Substitutions in a minibinder against a bacterial acetyltransferase

The starting design was an 88-residue minibinder that laid two helices against a bacterial acetyltransferase. All structures and effects on binding were computed from a prediction model's assessment of the interface, and none was measured.

Target sequence: MFVAEKSTGHLIEVLDTKALFDPHDTRVKGSLHYGEEAQDPEFYDKPELAFPSGEPLPKCWTDPGYRRKQ

Starting design: SNFTIRFIFEENGFIFEFNLEEGKFDFTTESDDEDIKEMVRRFKAQFSAYKKAKAEGDDEYAEILESNLVDFAQIIAEFVAEELEENQ

Folding the sequences together gives this model.
């Protein structure tokens, strides 16, 4: 699965998809894609990430106390 | 090849299916879960971006979005399964 770094628009290949949607993980391990090459894995803070189309990540992936009531 | 990806849960109200080659997406739920509804909205936005990328001939971007749609569908299915277990 791919996300985008908000500041650059660069694609990050998510290497641990479970961490991405688990709201108790604040970071996700990913590989930045620049040009035709994937870079060495790093940890990325979820608030810095969006979907490649520019849509924000769901709140239930980033906030462990998030609940939509009413 | 013509692939349909489908998730069906025993609640009889959750059906989530799509076909990337035909550009078709169907979602049915009896759930009032707002987290699932939010994820489906994000999925729809990415599905629309996929269709646009395919129509514009941006095959590399379309492949990225296809991978995301497949993975995102699995994530939605896992959330639905978790919610059903919690409501028992």
């Amino acid at each position: 699965m791919f996300v985008a770094e908000k500041s650059t628009g660069h694609l990050i290949e998510v290497l641990d998809t479970k961490a991405l949607f688990d709201p108790h993980d604040t970071r996700v391990k990913g590989s930045l894609h620049y040009g035709e090459e994937a870079q060495d894995p790093e940890f990325y803070d979820k608030p810095e990430l969006a979907f490649p189309s520019g849509e924000p990540l769901p709140k239930c992936w980033t906030d462990p106390g998030y609940r939509r009531k009413q | 090849s013509n692939f349909t990806i489908r998730f069906i849960f025993e609640e009889n109200g959750f059906i989530f299916e799509f076909n990337l080659e035909e550009g078709k997406f169907d979602f049915t739920t009896e759930s009032d879960d707002e987290d699932i509804k939010e994820m489906v909205r994000r999925f729809k936005a990415q599905f629309s971006a996929y269709k646009k990328a395919k129509a514009e001939g941006d095959d590399e971007y379309a492949e990225i979005l296809e991978s995301n749609l497949v993975d995102f569908a699995q994530i939605i299915a896992e959330f639905v399964a978790e919610e059903l277990e919690e409501n028992q």

On the binder's first helix, D35, E38, M39, R42, A45 and Q46 followed the target's F51–W61 stretch and reached its Y66. On the second, I64, N68 and D71 met the target's N-terminal region, while F72, I75 and F79 covered a largely hydrophobic surface that included target M1, F21, F51 and W61.

1. The first mutant combined I75→V and F79→N. Both original residues touched target F21 and W61, with I75 also reaching T17 and F79 reaching C60. Predicted affinity was essentially unchanged, and the starting sequence remained the working design. V75 kept only target F21, and N79 made no lasting contact, suggesting that this end of the helix had some packing to spare.

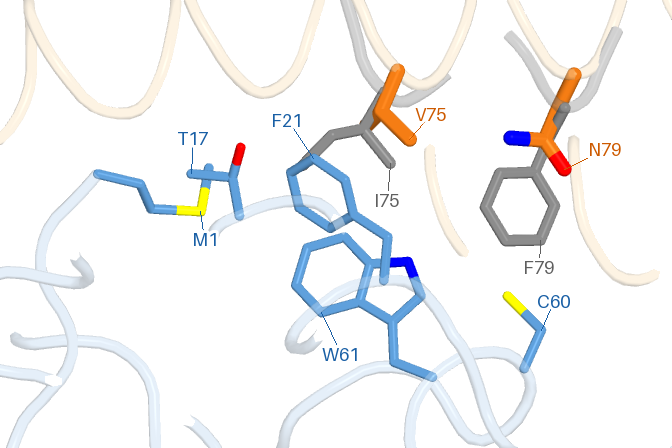
I75→V and F79→N near target F21 and W61, with old side chains gray, new ones orange and target residues blue. Only one of the repeated predictions is pictured each time, with dashes for its possible hydrogen bonds; the text follows the consensus of the predictions, so the two can differ.

2. E38→K, A45→I, Q46→R and L65→V came together. E38 had rested on target P58 and hydrogen-bonded to the K59 backbone; A45 met target E55, Q46 met F51, and L65 grazed P52. The result was a large predicted loss. The mutant could not be placed reliably, so no contacts explained it, although charge reversal beside target K59 was a plausible cause.

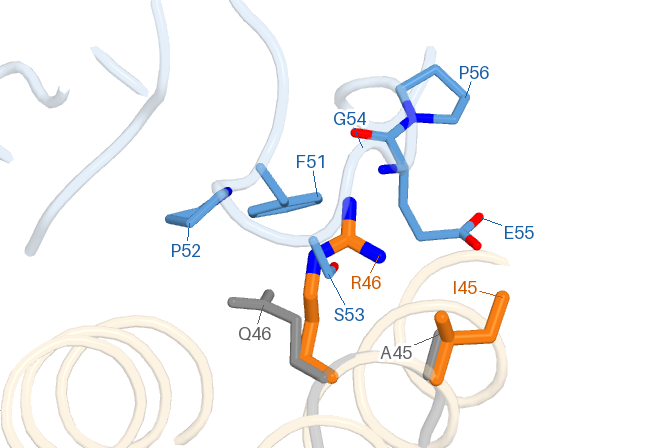
Q46→R and A45→I, superimposed on the earlier pose, near target F51 and E55.

3. S67→K and L84→V replaced a serine that skimmed target M1 and F2 and a leucine with no stable contact. Predicted affinity increased, and both substitutions entered the working design. K67 lay against target F2 while V84 stayed off the interface, so lysine's longer reach was the likelier contributor.

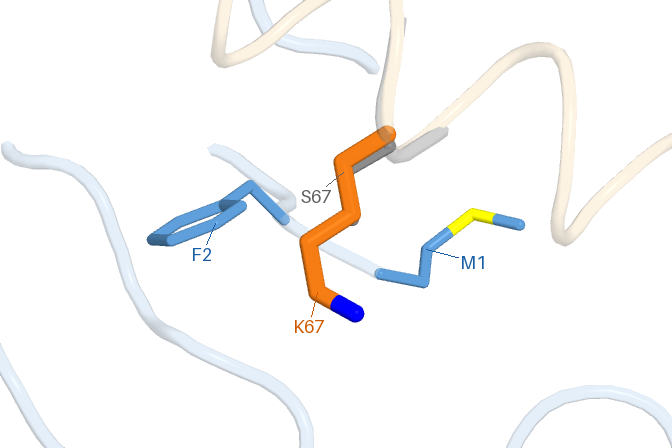
S67→K beside target M1 and F2.

4. The next mutant carried E38→Q, L65→I, K67→N and F79→A. On the target, E38 had held P58 and K59, L65 had brushed P52, K67 had met F2, and F79 had covered F21, C60 and R67. The set was expected to reduce affinity sharply. Q38 shifted to target F51 and the P56 backbone, and the other three made little or no contact. Losses on both helices probably unseated the binder.

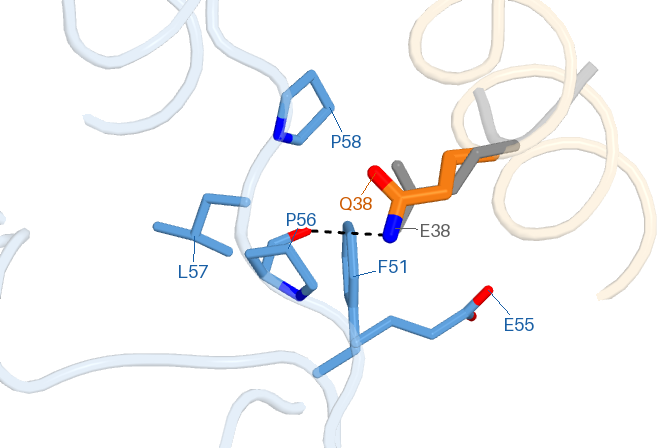
E38→Q near target F51, P56 and P58, with the old binder superimposed on the new pose.

5. E38→R and E82→D altered the glutamate at target K59 and another that formed a salt bridge with target R67. Predicted affinity fell steeply. R38 hydrogen-bonded to target Y66 instead, and D82, perhaps too short, lost the bridge. Either change could have been responsible.

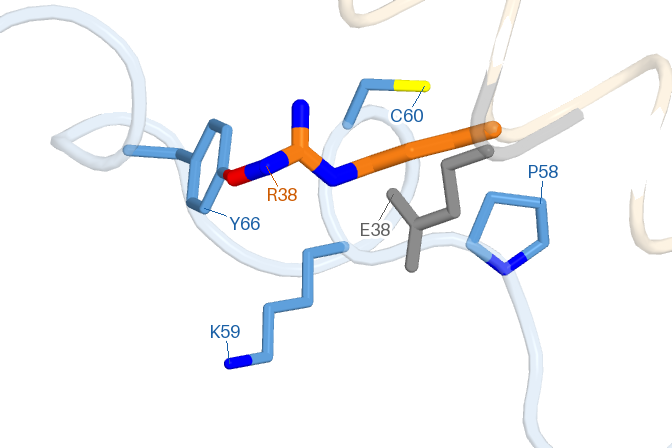
E38→R with target P58, K59 and Y66.

6. E38→R returned with Q46→Y, N68→H and E82→Q. Besides the two glutamates, this changed Q46, on target F51, and N68, which touched target M1 and hydrogen-bonded to the F2 backbone. A large predicted loss followed. No dependable binding arrangement emerged, leaving the cause open, though both acidic groups were gone.

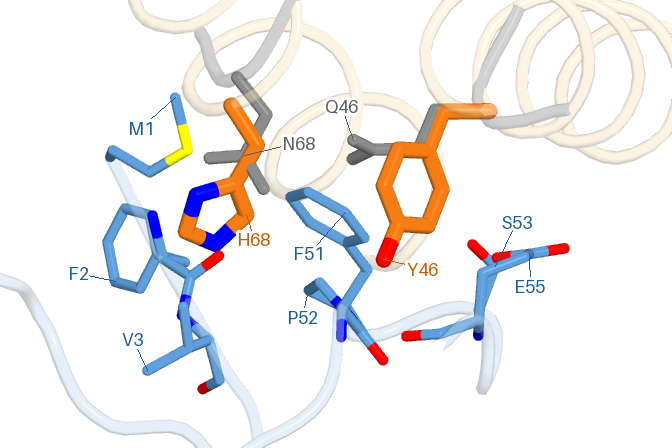
N68→H and Q46→Y, overlaid on the earlier pose, near target M1, F2 and F51.

7. A45→K and L65→Y enlarged residues that touched target E55 and, faintly, P52. Predicted affinity held steady, and neither was kept. K45 stayed on target E55 and Y65 lay against P52 and S53, but the binder's R42 and Y61 each lost a hydrogen bond to the target backbone. The gains and losses may have cancelled.

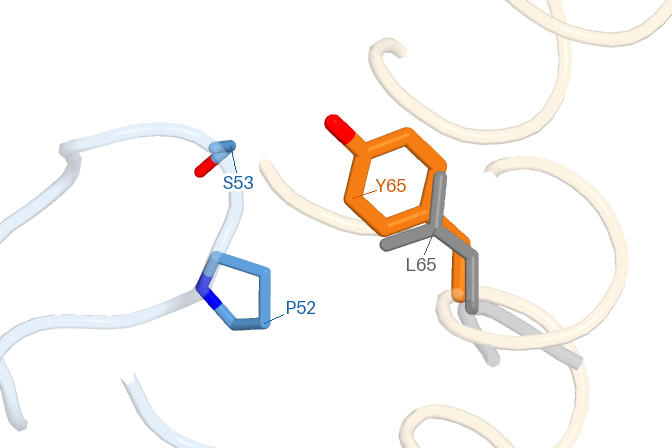
L65→Y beside target P52 and S53.

8. This mutant comprised E34→K, Y61→F, D71→G and I75→V. E34 had grazed target Y66, Y61 had hydrogen-bonded to the target backbone at P52 and S53, D71 had done so at M1, and I75 had touched T17, F21 and W61. Predicted affinity decreased. Those hydrogen bonds vanished, and V75 no longer reached target T17. Lost polar anchoring was a possible reason, as was glycine's tendency to loosen a helix.

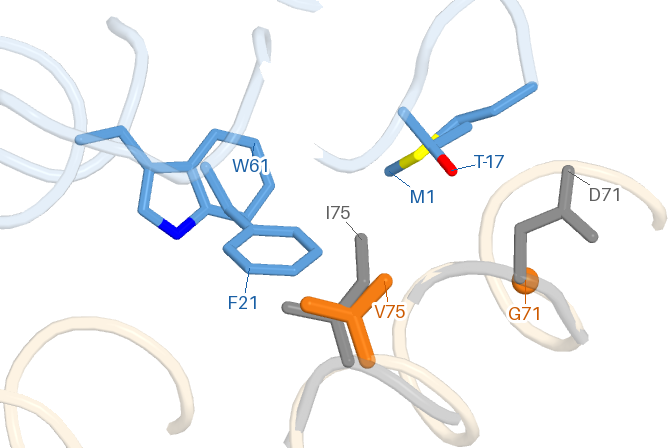
I75→V and D71→G near target M1, T17, F21 and W61.

9. E34→H, R42→M, F79→L and E82→A were tried next. E34 had sat near target Y66, R42 on F51 and P56, F79 on F21, C60 and R67, and E82 opposite R67. Together they were expected to reduce affinity greatly. H34 and M42 both touched the target, but M42 lacked arginine's hydrogen bond to the P56 backbone, and L79 and A82 disengaged. The missing polar contacts may have mattered most, since F79 had been replaceable in the first mutant.

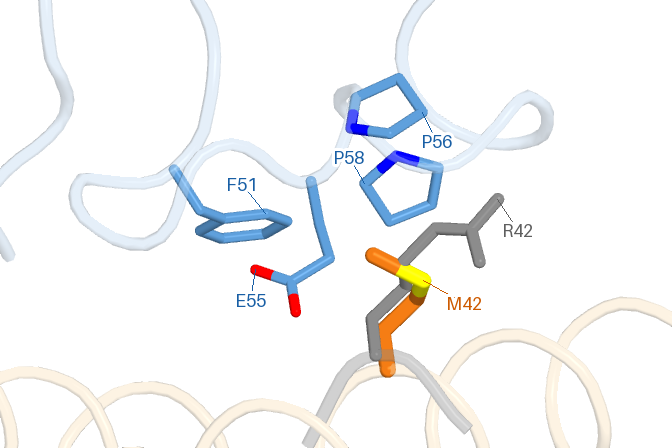
R42→M among target F51, E55 and P56.

10. D35→E, Y61→W, N68→D and I75→T changed residues lying, respectively, at target C60 and Y66, P52 and S53, M1 and F2, and the patch around F21. The predicted loss was large. Although E35 gained a salt bridge to target R67 and D68 kept asparagine's contacts, the new tryptophan lost tyrosine's hydrogen bonds and T75 retained only target F21. A polar threonine on a hydrophobic surface may have added to the cost.

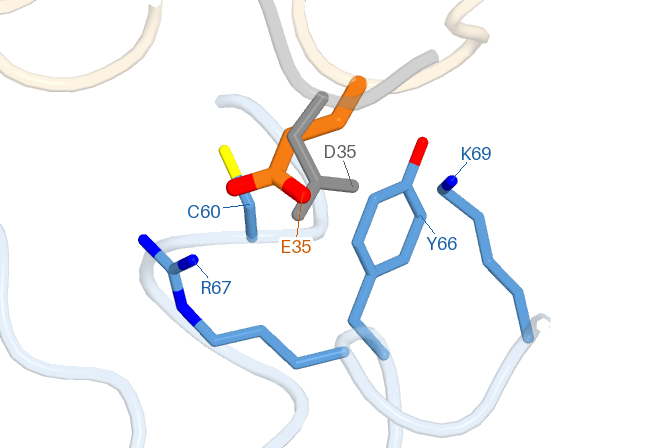
D35→E with target C60, Y66 and R67.

11. R42→H and E78→Y replaced the arginine on target F51 and P56 and a glutamate at the edge of target F21. There was no appreciable predicted change. H42 kept target F51 and hydrogen-bonded to E55, and Y78 settled on F21. These contacts perhaps offset several losses, including the salt bridge from binder E82.

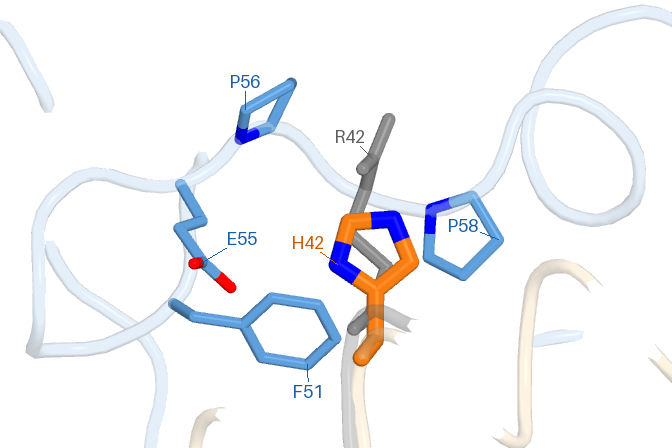
R42→H near target F51, E55 and P56.

12. I64→Y and I75→V changed two isoleucines, one on target F2 and L11, the other on T17, F21 and W61. The pair was expected to reduce affinity. Y64 kept the same partners, while V75 lost target T17. Because valine had been tolerated in the first mutant, tyrosine's bulk may have contributed, though neither substitution was tested alone.

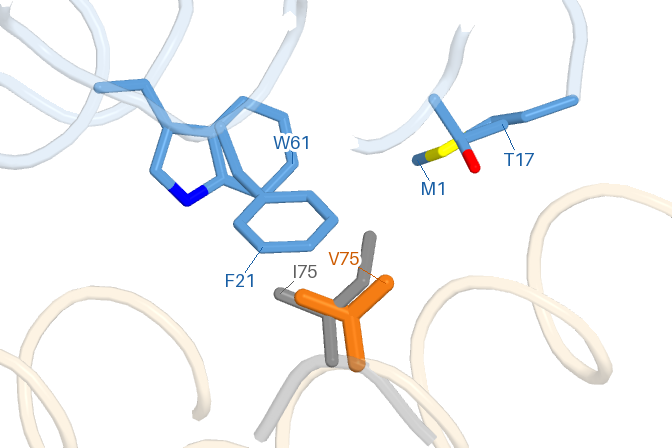
I75→V facing target T17, F21 and W61.

13. F25→L altered a strand residue outside the interface, and M39→Q a methionine against target P58, C60 and W61. Predicted affinity stayed level. L25 remained uninvolved, while Q39 preserved the first two contacts and hydrogen-bonded to target W61, apparently a fair exchange for hydrophobic packing.

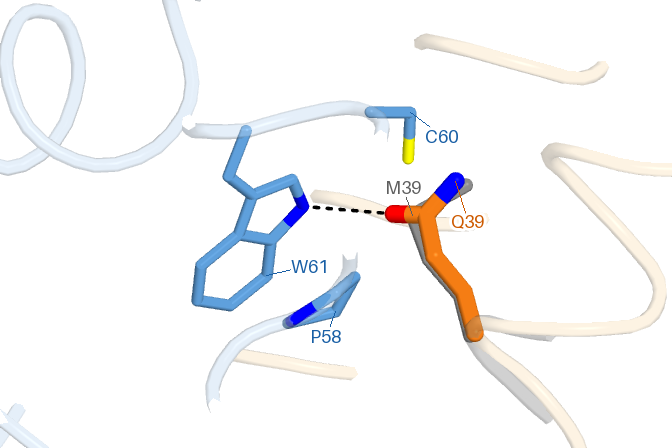
M39→Q against target P58, C60 and W61.

14. N12→L, R42→K, A45→K and E60→R were combined. N12 and E60 had lacked stable target contacts, R42 had lain on target F51 and P56, and A45 on E55. This gave a predicted gain, and all four joined the working design. Both lysines formed salt bridges with target E55. K42 also kept the bond to the target's P56 backbone and added L57 and P58, while R60 reached target E36 and L12 made no contact. Better charge matching probably helped, although A45→K had brought no gain in mutant 7.

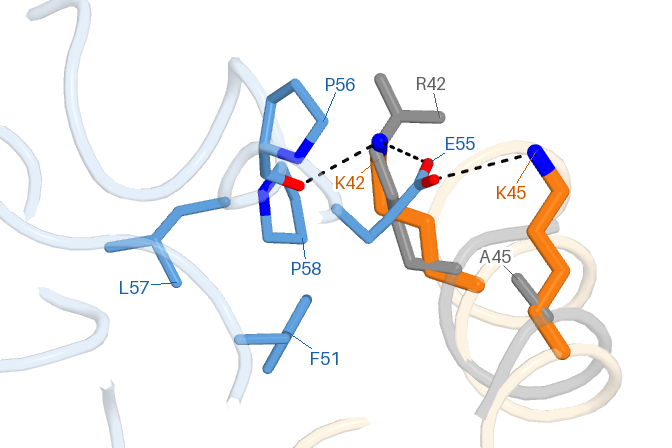
R42→K and A45→K beside target F51 and E55–P58.

15. K45→R and Q46→E replaced one partner of target E55 and the glutamine on target F51. Little changed in predicted affinity, and neither was retained. R45 lost the salt bridge, while E46 kept target F51 and hydrogen-bonded to S53. Either that bond compensated or the bridge from position 45 was dispensable.

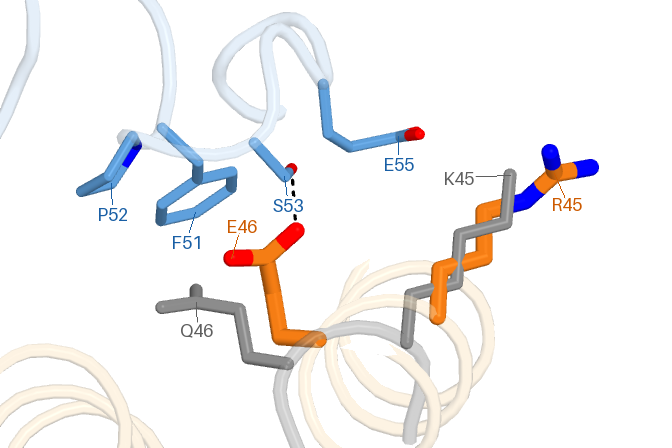
Q46→E and K45→R near target F51, S53 and E55.

16. K42→G and K67→W exchanged the lysine nestled among target F51 and E55–P58 and the lysine on target F2. Predicted affinity dropped. Neither new residue held a contact, and binder K45 lost its salt bridge too. Removing the well-connected K42 side chain was probably the greater cost.

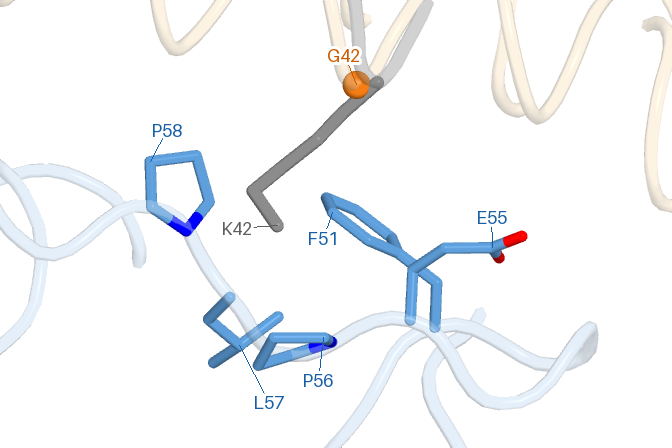
K42→G with target F51 and E55–P58.

17. D35→Y and N68→F put aromatic rings in place of residues that hydrogen-bonded to target Y66 and the F2 backbone, respectively. The outcome was a predicted loss. Y35 touched target K59, C60 and Y66, and F68 touched M1, F51 and P52, but both hydrogen bonds disappeared. Extra packing seemingly could not replace them.

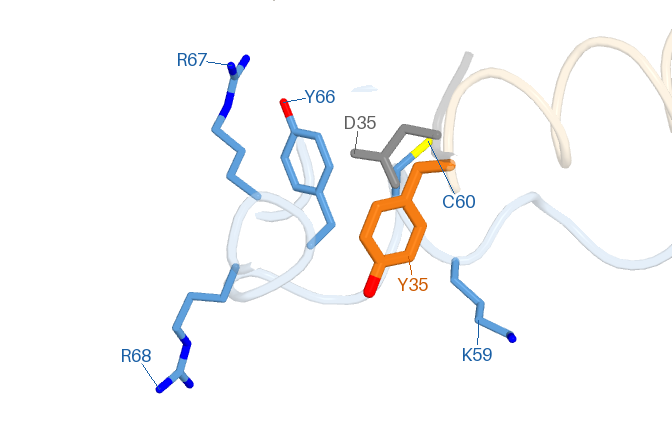
D35→Y near target K59, C60 and Y66.

18. E38→D and F79→L shortened the glutamate on target P58 and K59 and the phenylalanine on target F21 and C60. Predicted affinity was about the same, so the working design stood. L79 kept target F21, while D38 only brushed P58 and lost the backbone hydrogen bond. This suggested that negative charge at position 38 mattered more than that bond.

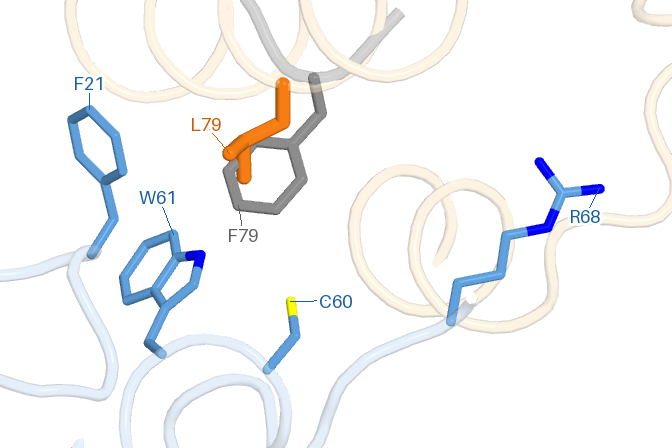
F79→L beside target F21, C60 and W61.

The best design overall was mutant 14, with a large predicted gain over the start and a confidently modelled interface. It carried N12→L, R42→K, A45→K, E60→R, S67→K and L84→V.

Final design: SNFTIRFIFEELGFIFEFNLEEGKFDFTTESDDEDIKEMVRKFKKQFSAYKKAKAEGDDRYAEILEKNLVDFAQIIAEFVAEEVEENQ

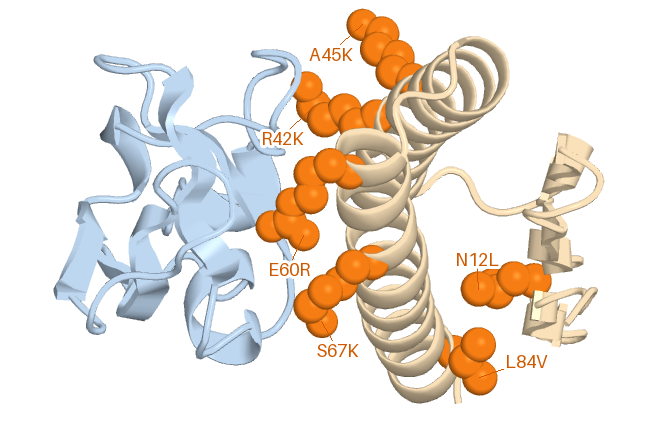
The final complex, with the target pale blue, the binder pale orange and side chains that differ from the start as orange spheres.

On the binder's first helix, the predictions favored an acidic residue at 38, near target K59, and lysine at 42, where it could both pack and pair with target E55. On the second, they favored K67 against target F2 and retained hydrophobic I64, F72 and I75 over target L11, F51, F21 and W61. Small hydrogen-bonding residues at binder positions 35, 68 and 71 completed the interface, while 39, 45 and 79 tolerated some variation. Because every mutant carried several substitutions, the cautions were inferences: the predictions disfavored designs that neutralized or reversed the charge at 38, replaced E82, put glycine at 42 or 71 or threonine at 75, or introduced aromatic bulk at 35, 64, 67 or 68.